The starting design, an antibody Fv, sat against a helical stretch of its target, a methylated-DNA--[protein]-cysteine S-methyltransferase from Eubacteriales. The effects described here come from a structural model, so structures and outcomes alike are plausible predictions rather than measurements.

Target sequence: MSGAAFGRVYDAVRQIPVGKVSTYGGIARLAGNPRWARVVGYALHSAPEDVPCHRVVNREGGLSDAFQPGGKETHRLLLLAEGVLFCADGSVDLAQCLWDGEAQRKDG

Starting design: VH: EVQLVESGGGLIQPGGSLRLSCAASGLTISDSLMHWVRQAPGKGLEWVSVLLINGNTNYADSVKGRFTISRNNSKNTLYLQMNSLRAEDTAIYYCARDKVLGDESWGQGTLVTVSS VL: DIQMTQSPSSVSASVGDRVTITCRASQGISKLLAWYQQKPGKAPQLLIYAASNLESGVPPRFSGSGSGTDFTLTITSLQPEDFASYYCQQRRGSPRLTFGGGTKVEIK

Predicted complex (target, then binder):
């Protein structure tokens, strides 16, 4: 059960575009269970290298201490490299950077 | 093996334009931060510009409005278009790949000389 | 921009000496500081990222320490290949970065 749940979490996180973020709850909903926010957190600790875990933030746009070697500062740098915007209090600007859970549609 | 090779430097008069190129091999430039850094003769390092993974750009105040960083993903090549060149732009220009958590690569640089 | 004040501007030393180079940031940068080595006629090379983490292939005689505004690069038992210029660089102001003025380590 948890292995299949982890696979769905990883697939959902892979969908987040460069420069956007989702929340633990948003990924939980995409993975098929809106109550899985804690499961999302556990899954991301074991994520394959190709999963962009840094694009997942808490519901207030808060960063994770799990990113080494700088904790939240490392998480911030990983997002800044992708062009993610931040509020004055250091949280991600969700108004501009929150991904709505649908693939970005492009003509062509 | 990661390689970055700059080209396009040379002697130019003030007010002129040059386009520098940085050809990458062993890495994909679109998945990394790419920088231009310059060093005037006998001086220290000066950050010039960055191209973010999402394509956004940023510039040092000394070059903003005159220089443009860009890339061509199919050629795996980074560019610096330099317009309205001034004597103080004389420097060796390096490109650098930055993966945030170490694993940086630098080219060997290309010399730009701006002189009448 | 965040200014980096690096000292000394030069130091004369002998093989086997301990060399200490300092950087001070004009504002707090957490641990978001890199150290670079540049040999004459060559491109800079990353030595240390996130204040204290050695880049792959960097000998253990190099170490970095500090947090906030004050940072130190130490070379224990200086070797002939270590005669070079050294630069710090802050990354807290990403995407806008700044270097210190440099320190030239010369043969006494």
């Amino acid at each position: 059960m948890s292995g299949a749940a982890f696979g769905r979490v990883y697939d959902a996180v892979r969908q987040i575009p460069v420069g956007k973020v989702s929340t633990y709850g948003g990924i939980a909903r995409l993975a098929g269970n809106p109550r899985w926010a804690r499961v999302v957190g556990y899954a991301l600790h074991s994520a394959p290298e190709d999963v962009p875990c840094h694009r997942v933030v808490n519901r207030e746009g808060g960063l994770s201490d799990a990113f080494q070697p700088g904790g939240k500062e490392t998480h911030r740098l990983l997002l800044l490299a992708e062009g993610v915007l931040f509020c004055a209090d250091g949280s991600v600007d969700l108004a501009q950077c929150l991904w709505d859970g649908e693939a970005q549609r492009k003509d062509g | 093996e990661v390689q970055l090779v700059e080209s396009g430097g040379g002697l130019i008069q003030p007010g002129g334009s040059l386009r520098l190129s940085c050809a990458a091999s062993g890495l994909t430039i679109s998945d990394s931060l790419m920088h231009w850094v310059r060093q005037a003769p006998g001086k220290g390092l000066e950050w010039v510009s960055v191209l973010l993974i999402n394509g956004n750009t940023n510039y040092a105040d000394s070059v903003k409005g005159r220089f443009t960083i860009s890339r061509n993903n199919s050629k795996n090549t980074l560019y610096l278009q330099m317009n309205s060149l001034r004597a103080e732009d004389t420097a060796i220009y390096y490109c650098a790949r930055d993966k945030v958590l170490g694993d940086e690569s630098w080219g060997q640089g290309t010399l730009v000389t701006v002189s009448s | 921009d965040i200014q980096m004040t690096q000292s000394p501007s030069s130091v004369s030393a002998s093989v086997g000496d301990r060399v200490t180079i300092t950087c001070r940031a004009s504002q707090g940068i957490s641990k978001l500081l890199a150290w670079y080595q540049q040999k004459p006629g060559k491109a800079p090379q990353l030595l240390i990222y996130a204040a204290s983490n050695l880049e792959s292939g960097v000998p253990p005689r190099f170490s970095g320490s500090g947090s906030g505004t004050d940072f130190t690069l130490t070379i224990t038992s200086l070797q002939p290949e270590d005669f070079a210029s050294y630069y710090c660089q802050q990354r807290r102001g990403s995407p806008r970065l700044t270097f210190g003025g440099g320190t030239k380590v010369e043969i006494k």

Numbering runs sequentially along each chain. Binder residues are marked HC (heavy chain) or LC (light chain), and unmarked residues belong to the target.

At one end of the helix, HC Leu33 and HC Ile53 packed on Ala81. HC Ile53 also touched Val18 and Glu82 and shared a backbone hydrogen bond with Ala81, while HC Asn54 bonded to the backbone of Glu82. From CDR-H3, HC Val100 covered Leu77 and Leu78, and HC Leu101 met Thr74. LC Leu32 rested on Glu73 and Leu77, LC Asn53 lay against Pro69, and LC Arg92 stood near the like-charged Arg76.

The first step swapped HC Ile53 to Pro, LC Tyr49 to Phe, LC Arg92 to Ser and LC Ser94 to Tyr. According to the prediction, the binder became far worse at holding the target. No reliable pose emerged. Proline lacks an amide hydrogen and restricts the backbone, which may have disturbed the CDR-H2 bond to Ala81.

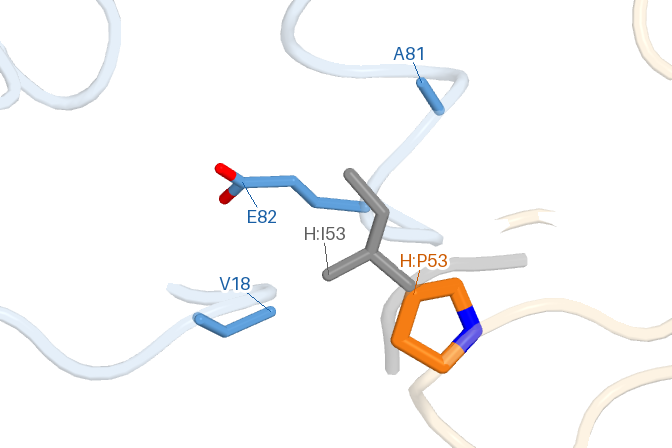
HC Ile53 to Pro beside Val18, Ala81 and Glu82, with the old side chain gray, the new one orange and target residues blue. Only one of the repeated predictions is pictured each time, with dashes for its possible hydrogen bonds; a bond that most other predictions lack is treated as absent in the text.

Next came HC Leu52 to Ile, HC Ile53 to Asn, LC Ser30 to Asp and LC Arg92 to Thr. Predicted engagement of the target waned sharply. The pose shifted, and although HC Ile52 packed on Leu80, the polar HC Asn53 only grazed the helix end. The backbone bond to Ala81 was gone, as was the hold of HC Asn54 on Glu82.

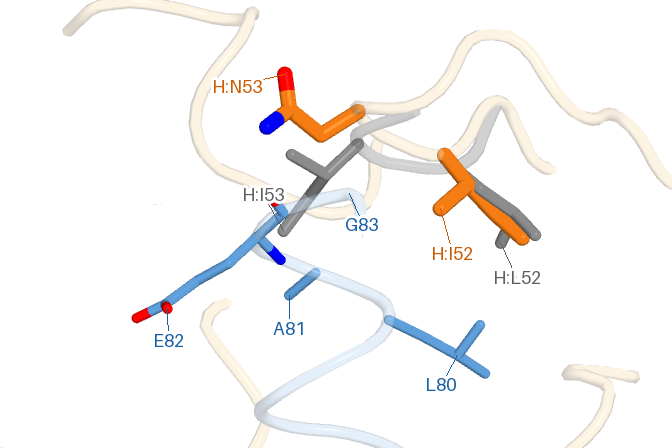
HC Ile53 to Asn and HC Leu52 to Ile near Leu80, Ala81, Glu82 and Gly83, with the old binder laid onto the new pose.

The third step combined HC Val100 to Thr, HC Glu104 to Asn, LC Leu32 to His and LC Ser94 to Tyr. One would expect this variant to bind far more weakly than the running best. The model could not place it with confidence. HC Val100 and LC Leu32 had both packed on Leu77, so making them polar plausibly spoiled a hydrophobic patch.

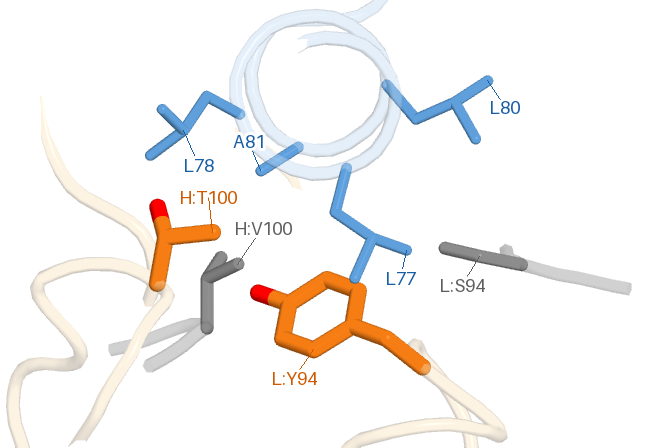
HC Val100 to Thr and LC Ser94 to Tyr, with Leu77, Leu78, Leu80 and Ala81.

With HC Asp31 to Ser, HC Ile53 to Leu, LC Glu55 to Gln and LC Arg92 to Tyr installed, the design was predicted to be a superior binder, and it became the running best. HC Leu53 gave up Val18 but kept the backbone bond and the packing on Ala81 and Glu82. LC Tyr92 only brushed Arg76 and Leu80, yet it removed a positive charge from beside Arg76, which may have relieved repulsion. HC Leu101 gained Pro69 and Leu78. The other two swapped residues made no steady contact, and no single swap could be credited.

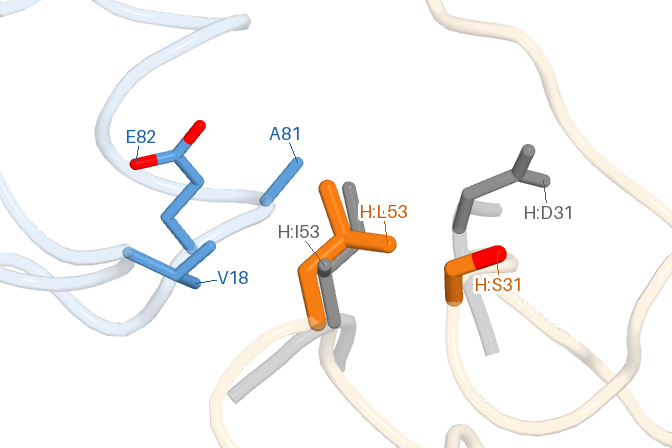
HC Ile53 to Leu and HC Asp31 to Ser, with Val18, Ala81 and Glu82.

The following step tried HC Leu52 to Ala, HC Glu104 to Asp, LC Tyr92 to Glu and LC Ser94 to Ala. According to the structural model, these decreased binding. LC Glu92 formed a salt bridge with Arg76, but HC Leu52 had been packing on Ala81, and the short alanine scarcely reached it. HC Leu53 lost its packing there too, and LC Ala94 loosened from Leu80. The charge pair apparently could not pay for the lost nonpolar contact.

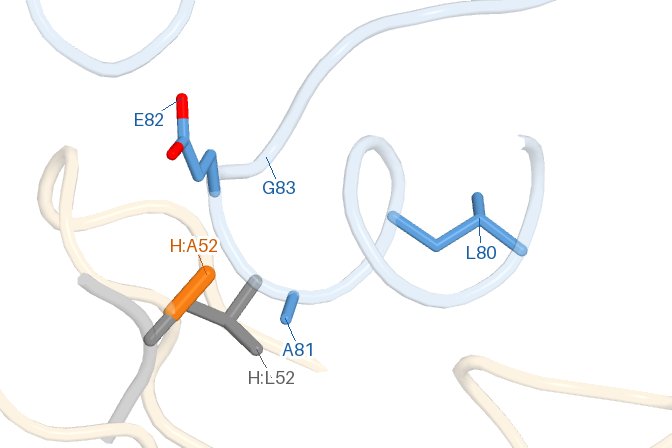
HC Leu52 to Ala near Leu80, Ala81, Glu82 and Gly83.

HC Leu53 to Tyr, HC Leu101 to Ile, LC Tyr92 to Phe and LC Ser94 to Asp, taken together, made the binder much worse at holding the target in the prediction. HC Tyr53 kept the leucine's contacts, while HC Ile101 no longer reached Leu78. LC Asp94 put a charge against the nonpolar Leu80, a possible cost, though these modest changes did not fully explain so large a decline.

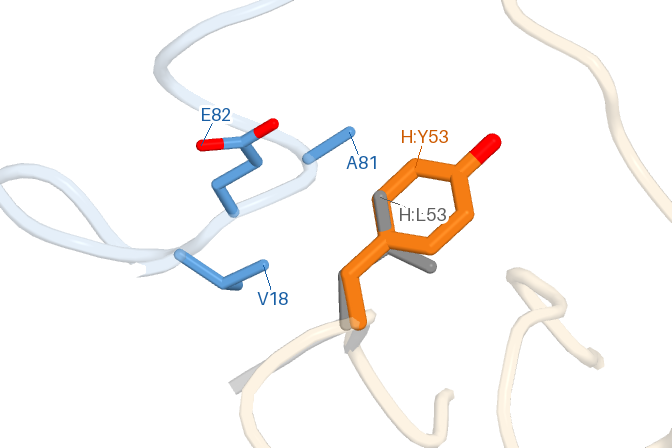
HC Leu53 to Tyr beside Val18, Ala81 and Glu82.

The seventh step swapped HC Ser31 to Asp, HC Leu53 to Ile and LC Tyr92 to Arg, restoring three starting residues, and added LC Ser94 to Ala. Modelled engagement waned. HC Ile53 matched the leucine's contacts, and Pro69 passed from HC Leu101 to LC Tyr49 and LC Asn53. LC Arg92 made a backbone hydrogen bond to Arg76 but brought the like charges together again, consistent with a penalty for repulsion.

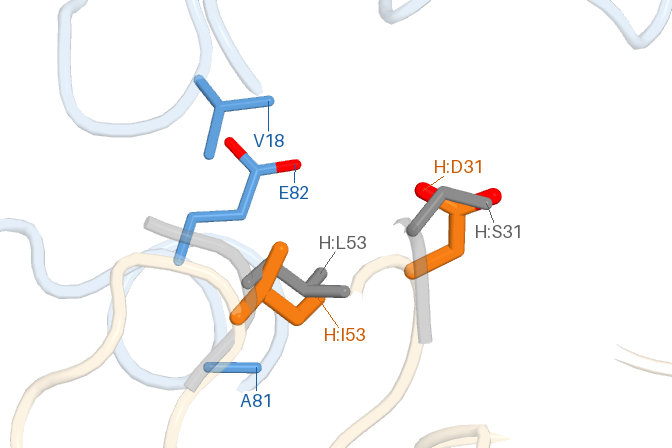
HC Leu53 to Ile and HC Ser31 to Asp, with Val18, Ala81 and Glu82.

A variant carrying HC Leu53 to Pro and LC Leu32 to Phe would be expected to bind much more weakly than the running best. The larger LC Phe32 added Thr74 to its contacts, while HC Leu101 lost that residue. HC Pro53 packed on Val18 and Glu82 but forfeited the backbone bond to Ala81, and HC Asn54 let go of Glu82. Proline again seemed ill suited to this loop.

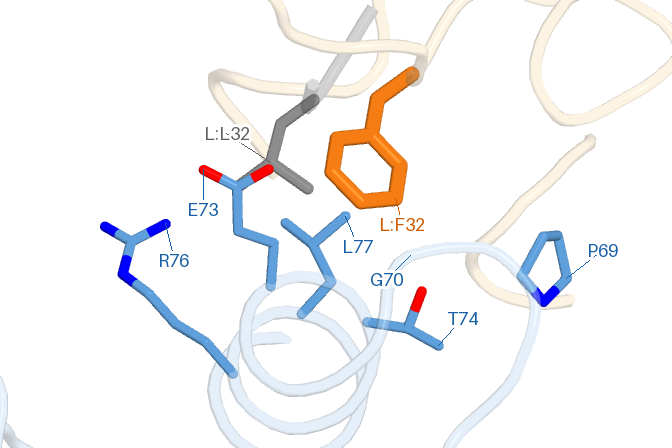
LC Leu32 to Phe among Pro69, Glu73, Thr74, Arg76 and Leu77.

With HC Ile29 to Leu and LC Arg96 to Pro in place, the model predicted a superior binder, and both swaps were carried into the running best. Neither position touched the target steadily, before or after. Elsewhere, HC Asn54 gained Val18, HC Val100 gained Ala81 and HC Leu101 gained Leu77. The benefit was presumably indirect, perhaps through the shape of the loops.

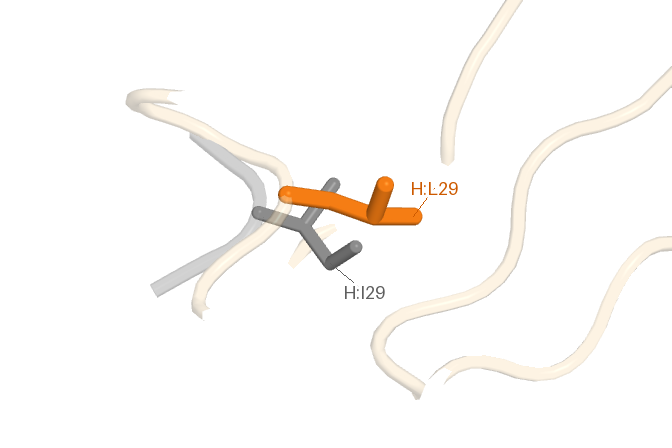
HC Ile29 to Leu, with no target residue close enough to be drawn.

The tenth step paired HC Leu52 to Ala with LC Ser94 to Ala. According to the structural model, this greatly decreased binding. LC Ala94 skimmed Leu80 just as the serine had, whereas HC Leu53 and HC Val100 lost their packing on Ala81 along with HC residue 52, and HC Leu101 lost Leu77. New hydrogen bonds from HC Asn54 and HC Asn56 to the backbone of Glu82 and Gly83 did not compensate. The missing leucine was the likelier cause.

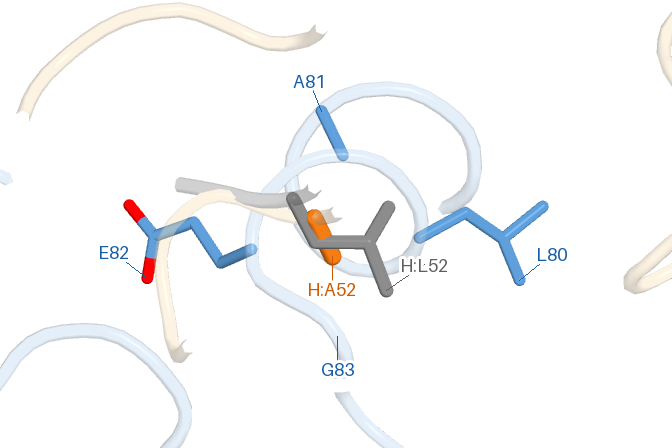
HC Leu52 to Ala, shown with Leu80, Ala81, Glu82 and Gly83.

Swapping HC Leu33 to Tyr and LC Leu32 to His left the binder, by prediction, far worse at holding the target. No dependable pose was found. The first leucine had packed on Ala81 and the second on Glu73, Arg76 and Leu77, so bulkier or more polar rings may have fitted poorly at both ends of the helix.

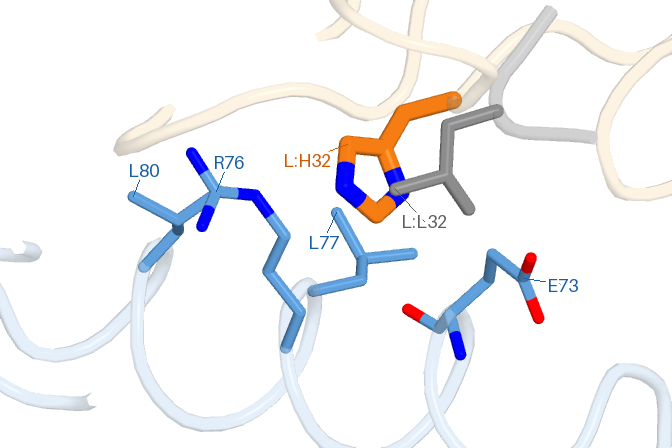
LC Leu32 to His beside Glu73, Arg76, Leu77 and Leu80.

After HC Leu33 to Thr and HC Asn54 to Gln, computed engagement fell steeply. HC Thr33 exchanged packing on Ala81 for a hydrogen bond to its backbone. The longer HC Gln54 kept a backbone bond with Glu82 but packed on Gly19 instead of Val18 and Glu82, and HC Leu101 lost Leu77. Polar contacts again appeared a poor substitute for close packing.

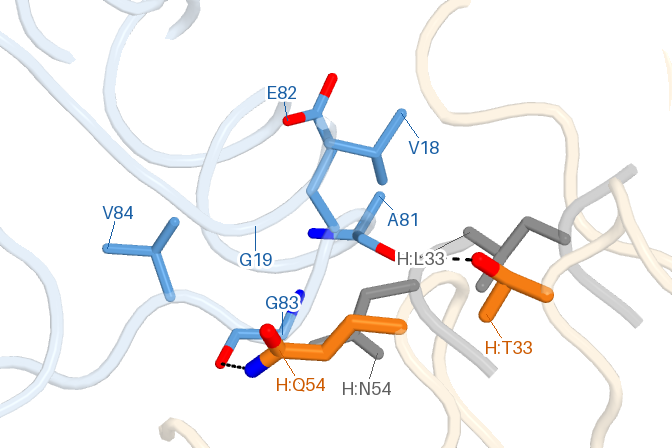
HC Asn54 to Gln and HC Leu33 to Thr near Val18, Gly19, Ala81 and Glu82.

The next step introduced HC Lys99 to Gln and LC Gly93 to Glu. One would expect this variant to bind about as tightly as the running best, which was retained. Neither new side chain made steady contact, so these positions seemed tolerant, although HC Val100 slipped off Ala81.

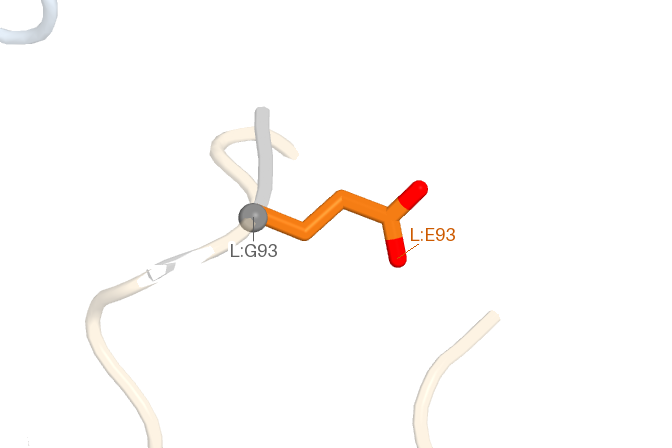
LC Gly93 to Glu, with no target residue near enough to be drawn.

With HC Val100 to Tyr, HC Leu101 to Phe, LC Tyr92 to Trp and LC Ser94 to Phe installed, the design was predicted to be an inferior binder. LC Trp92 preserved the packing and backbone bond that the tyrosine by then made with Arg76, and LC Phe94 packed on Leu80. However, HC Tyr100 lost Ala81, and HC Phe101 kept Thr74 while losing Leu77 and Leu78. Flat rings seemed to follow this surface less well than branched aliphatic side chains.

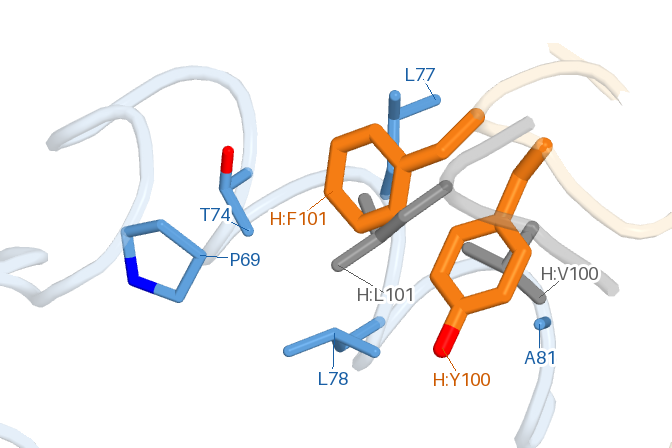
HC Leu101 to Phe and HC Val100 to Tyr, with Thr74, Leu77, Leu78 and Ala81.

HC Leu52 to Met and HC Leu101 to Pro together caused a large decrease in modelled binding. The pose shifted, with HC Met52 on Gly83 instead of Ala81 and HC Pro101 on Glu73 and Thr74. Both HC Pro101 and HC Val100 were now off Leu77 and Leu78. Fresh contacts, including HC Asp98 against Leu77, apparently could not replace that hydrophobic cover.

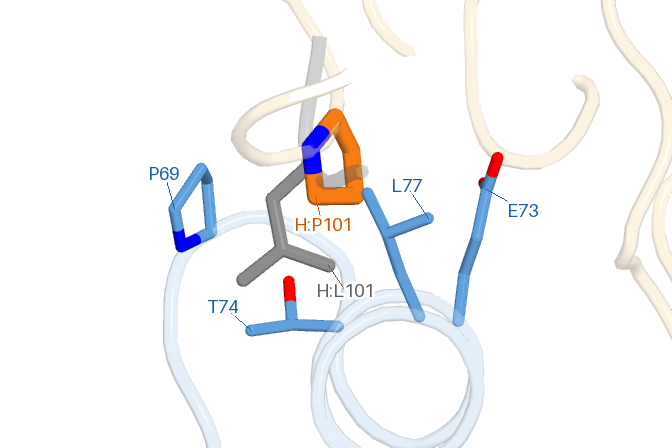
HC Leu101 to Pro near Pro69, Glu73, Thr74 and Leu77, with the old binder laid onto the new pose.

Another step brought HC Val100 to Ala, HC Leu101 to Met, LC Lys31 to Tyr and LC Arg91 to Tyr. According to the prediction, the binder held the target far less well. It took a different pose altogether, with HC Ala100 on Trp36 and Val39, HC Met101 on Tyr42 and LC Tyr91 on Met1 and Ser2. Altering the CDR-H3 pair while removing LC Lys31 from Glu73 may have left too little to specify the original site.

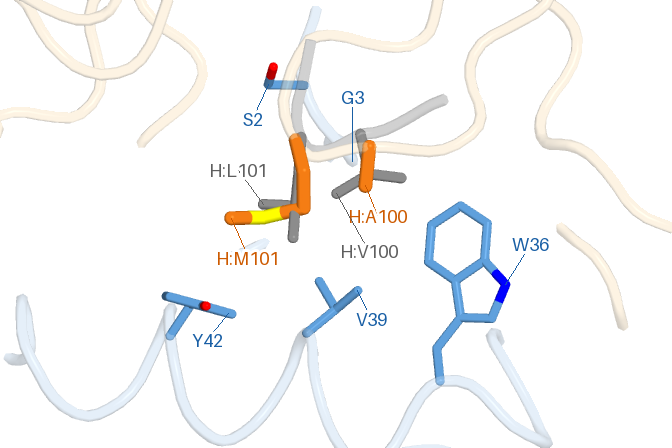
HC Val100 to Ala and HC Leu101 to Met near Trp36, Val39 and Tyr42, with the old binder laid onto the new pose.

With HC Leu52 to Ala, HC Leu53 to Ile, LC Arg91 to Trp and LC Ser94 to Phe, predicted engagement waned greatly. HC Ile53 added Val18, LC Trp91 packed on Leu77, and HC Asn54 gained Gly19 and Gly83. Yet HC Leu101 lost Leu77, and HC Ala52 once more fell short of Ala81, a feature of every variant carrying that swap.

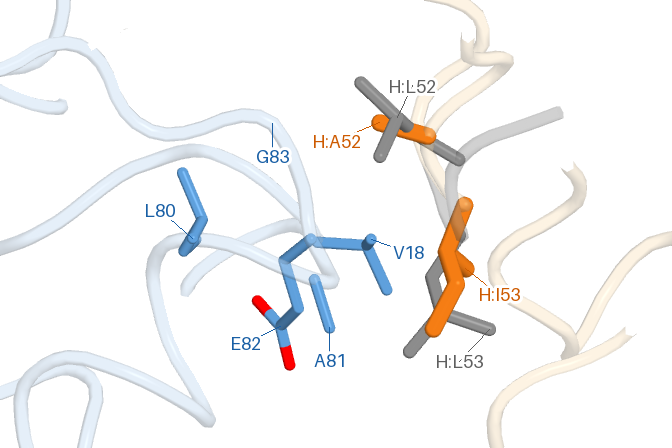
HC Leu53 to Ile and HC Leu52 to Ala, with Val18, Leu80, Ala81, Glu82 and Gly83.

The best design overall was the one from the ninth step, predicted to bind far better than the start and modelled with a confident interface. It carried HC Ile29 to Leu, HC Asp31 to Ser, HC Ile53 to Leu, LC Glu55 to Gln, LC Arg92 to Tyr and LC Arg96 to Pro.

Final design: VH: EVQLVESGGGLIQPGGSLRLSCAASGLTLSSSLMHWVRQAPGKGLEWVSVLLLNGNTNYADSVKGRFTISRNNSKNTLYLQMNSLRAEDTAIYYCARDKVLGDESWGQGTLVTVSS VL: DIQMTQSPSSVSASVGDRVTITCRASQGISKLLAWYQQKPGKAPQLLIYAASNLQSGVPPRFSGSGSGTDFTLTITSLQPEDFASYYCQQRYGSPPLTFGGGTKVEIK

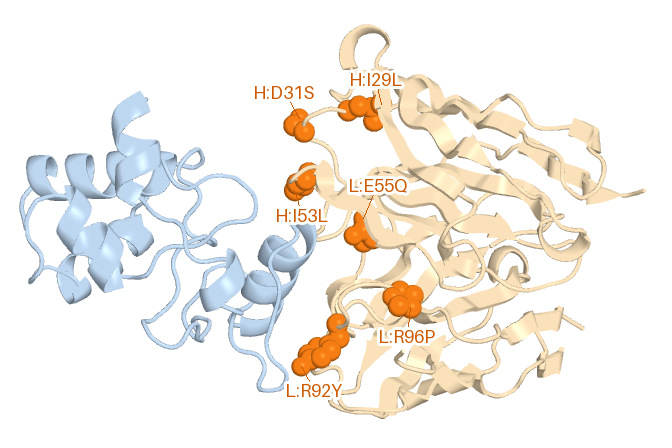
The whole final complex, with the target pale blue, the binder pale orange and the side chains that differ from the start as orange spheres.

For this target, the predictions favored aliphatic cover along the helix: leucines at HC 33, 52 and 53 around Ala81, HC Val100 and HC Leu101 over Leu77 and Leu78, and LC Leu32 against Glu73, Arg76 and Leu77. They favored keeping the hydrogen bonds from HC Leu53 and HC Asn54 to the backbone of Ala81 and Glu82, with a neutral tyrosine at LC 92 beside Arg76. LC Ser30 and LC Lys31 completed the edge at Glu73, by a hydrogen bond and by packing.

Because swaps always came in groups, the cautions rest on inference. The predictions weighed against proline at HC 53 or 101, shortening HC Leu52, polar or aromatic replacements in the aliphatic core, and a positive charge at LC 92. Added salt bridges and hydrogen bonds did not rescue variants that gave up nonpolar packing on the helix.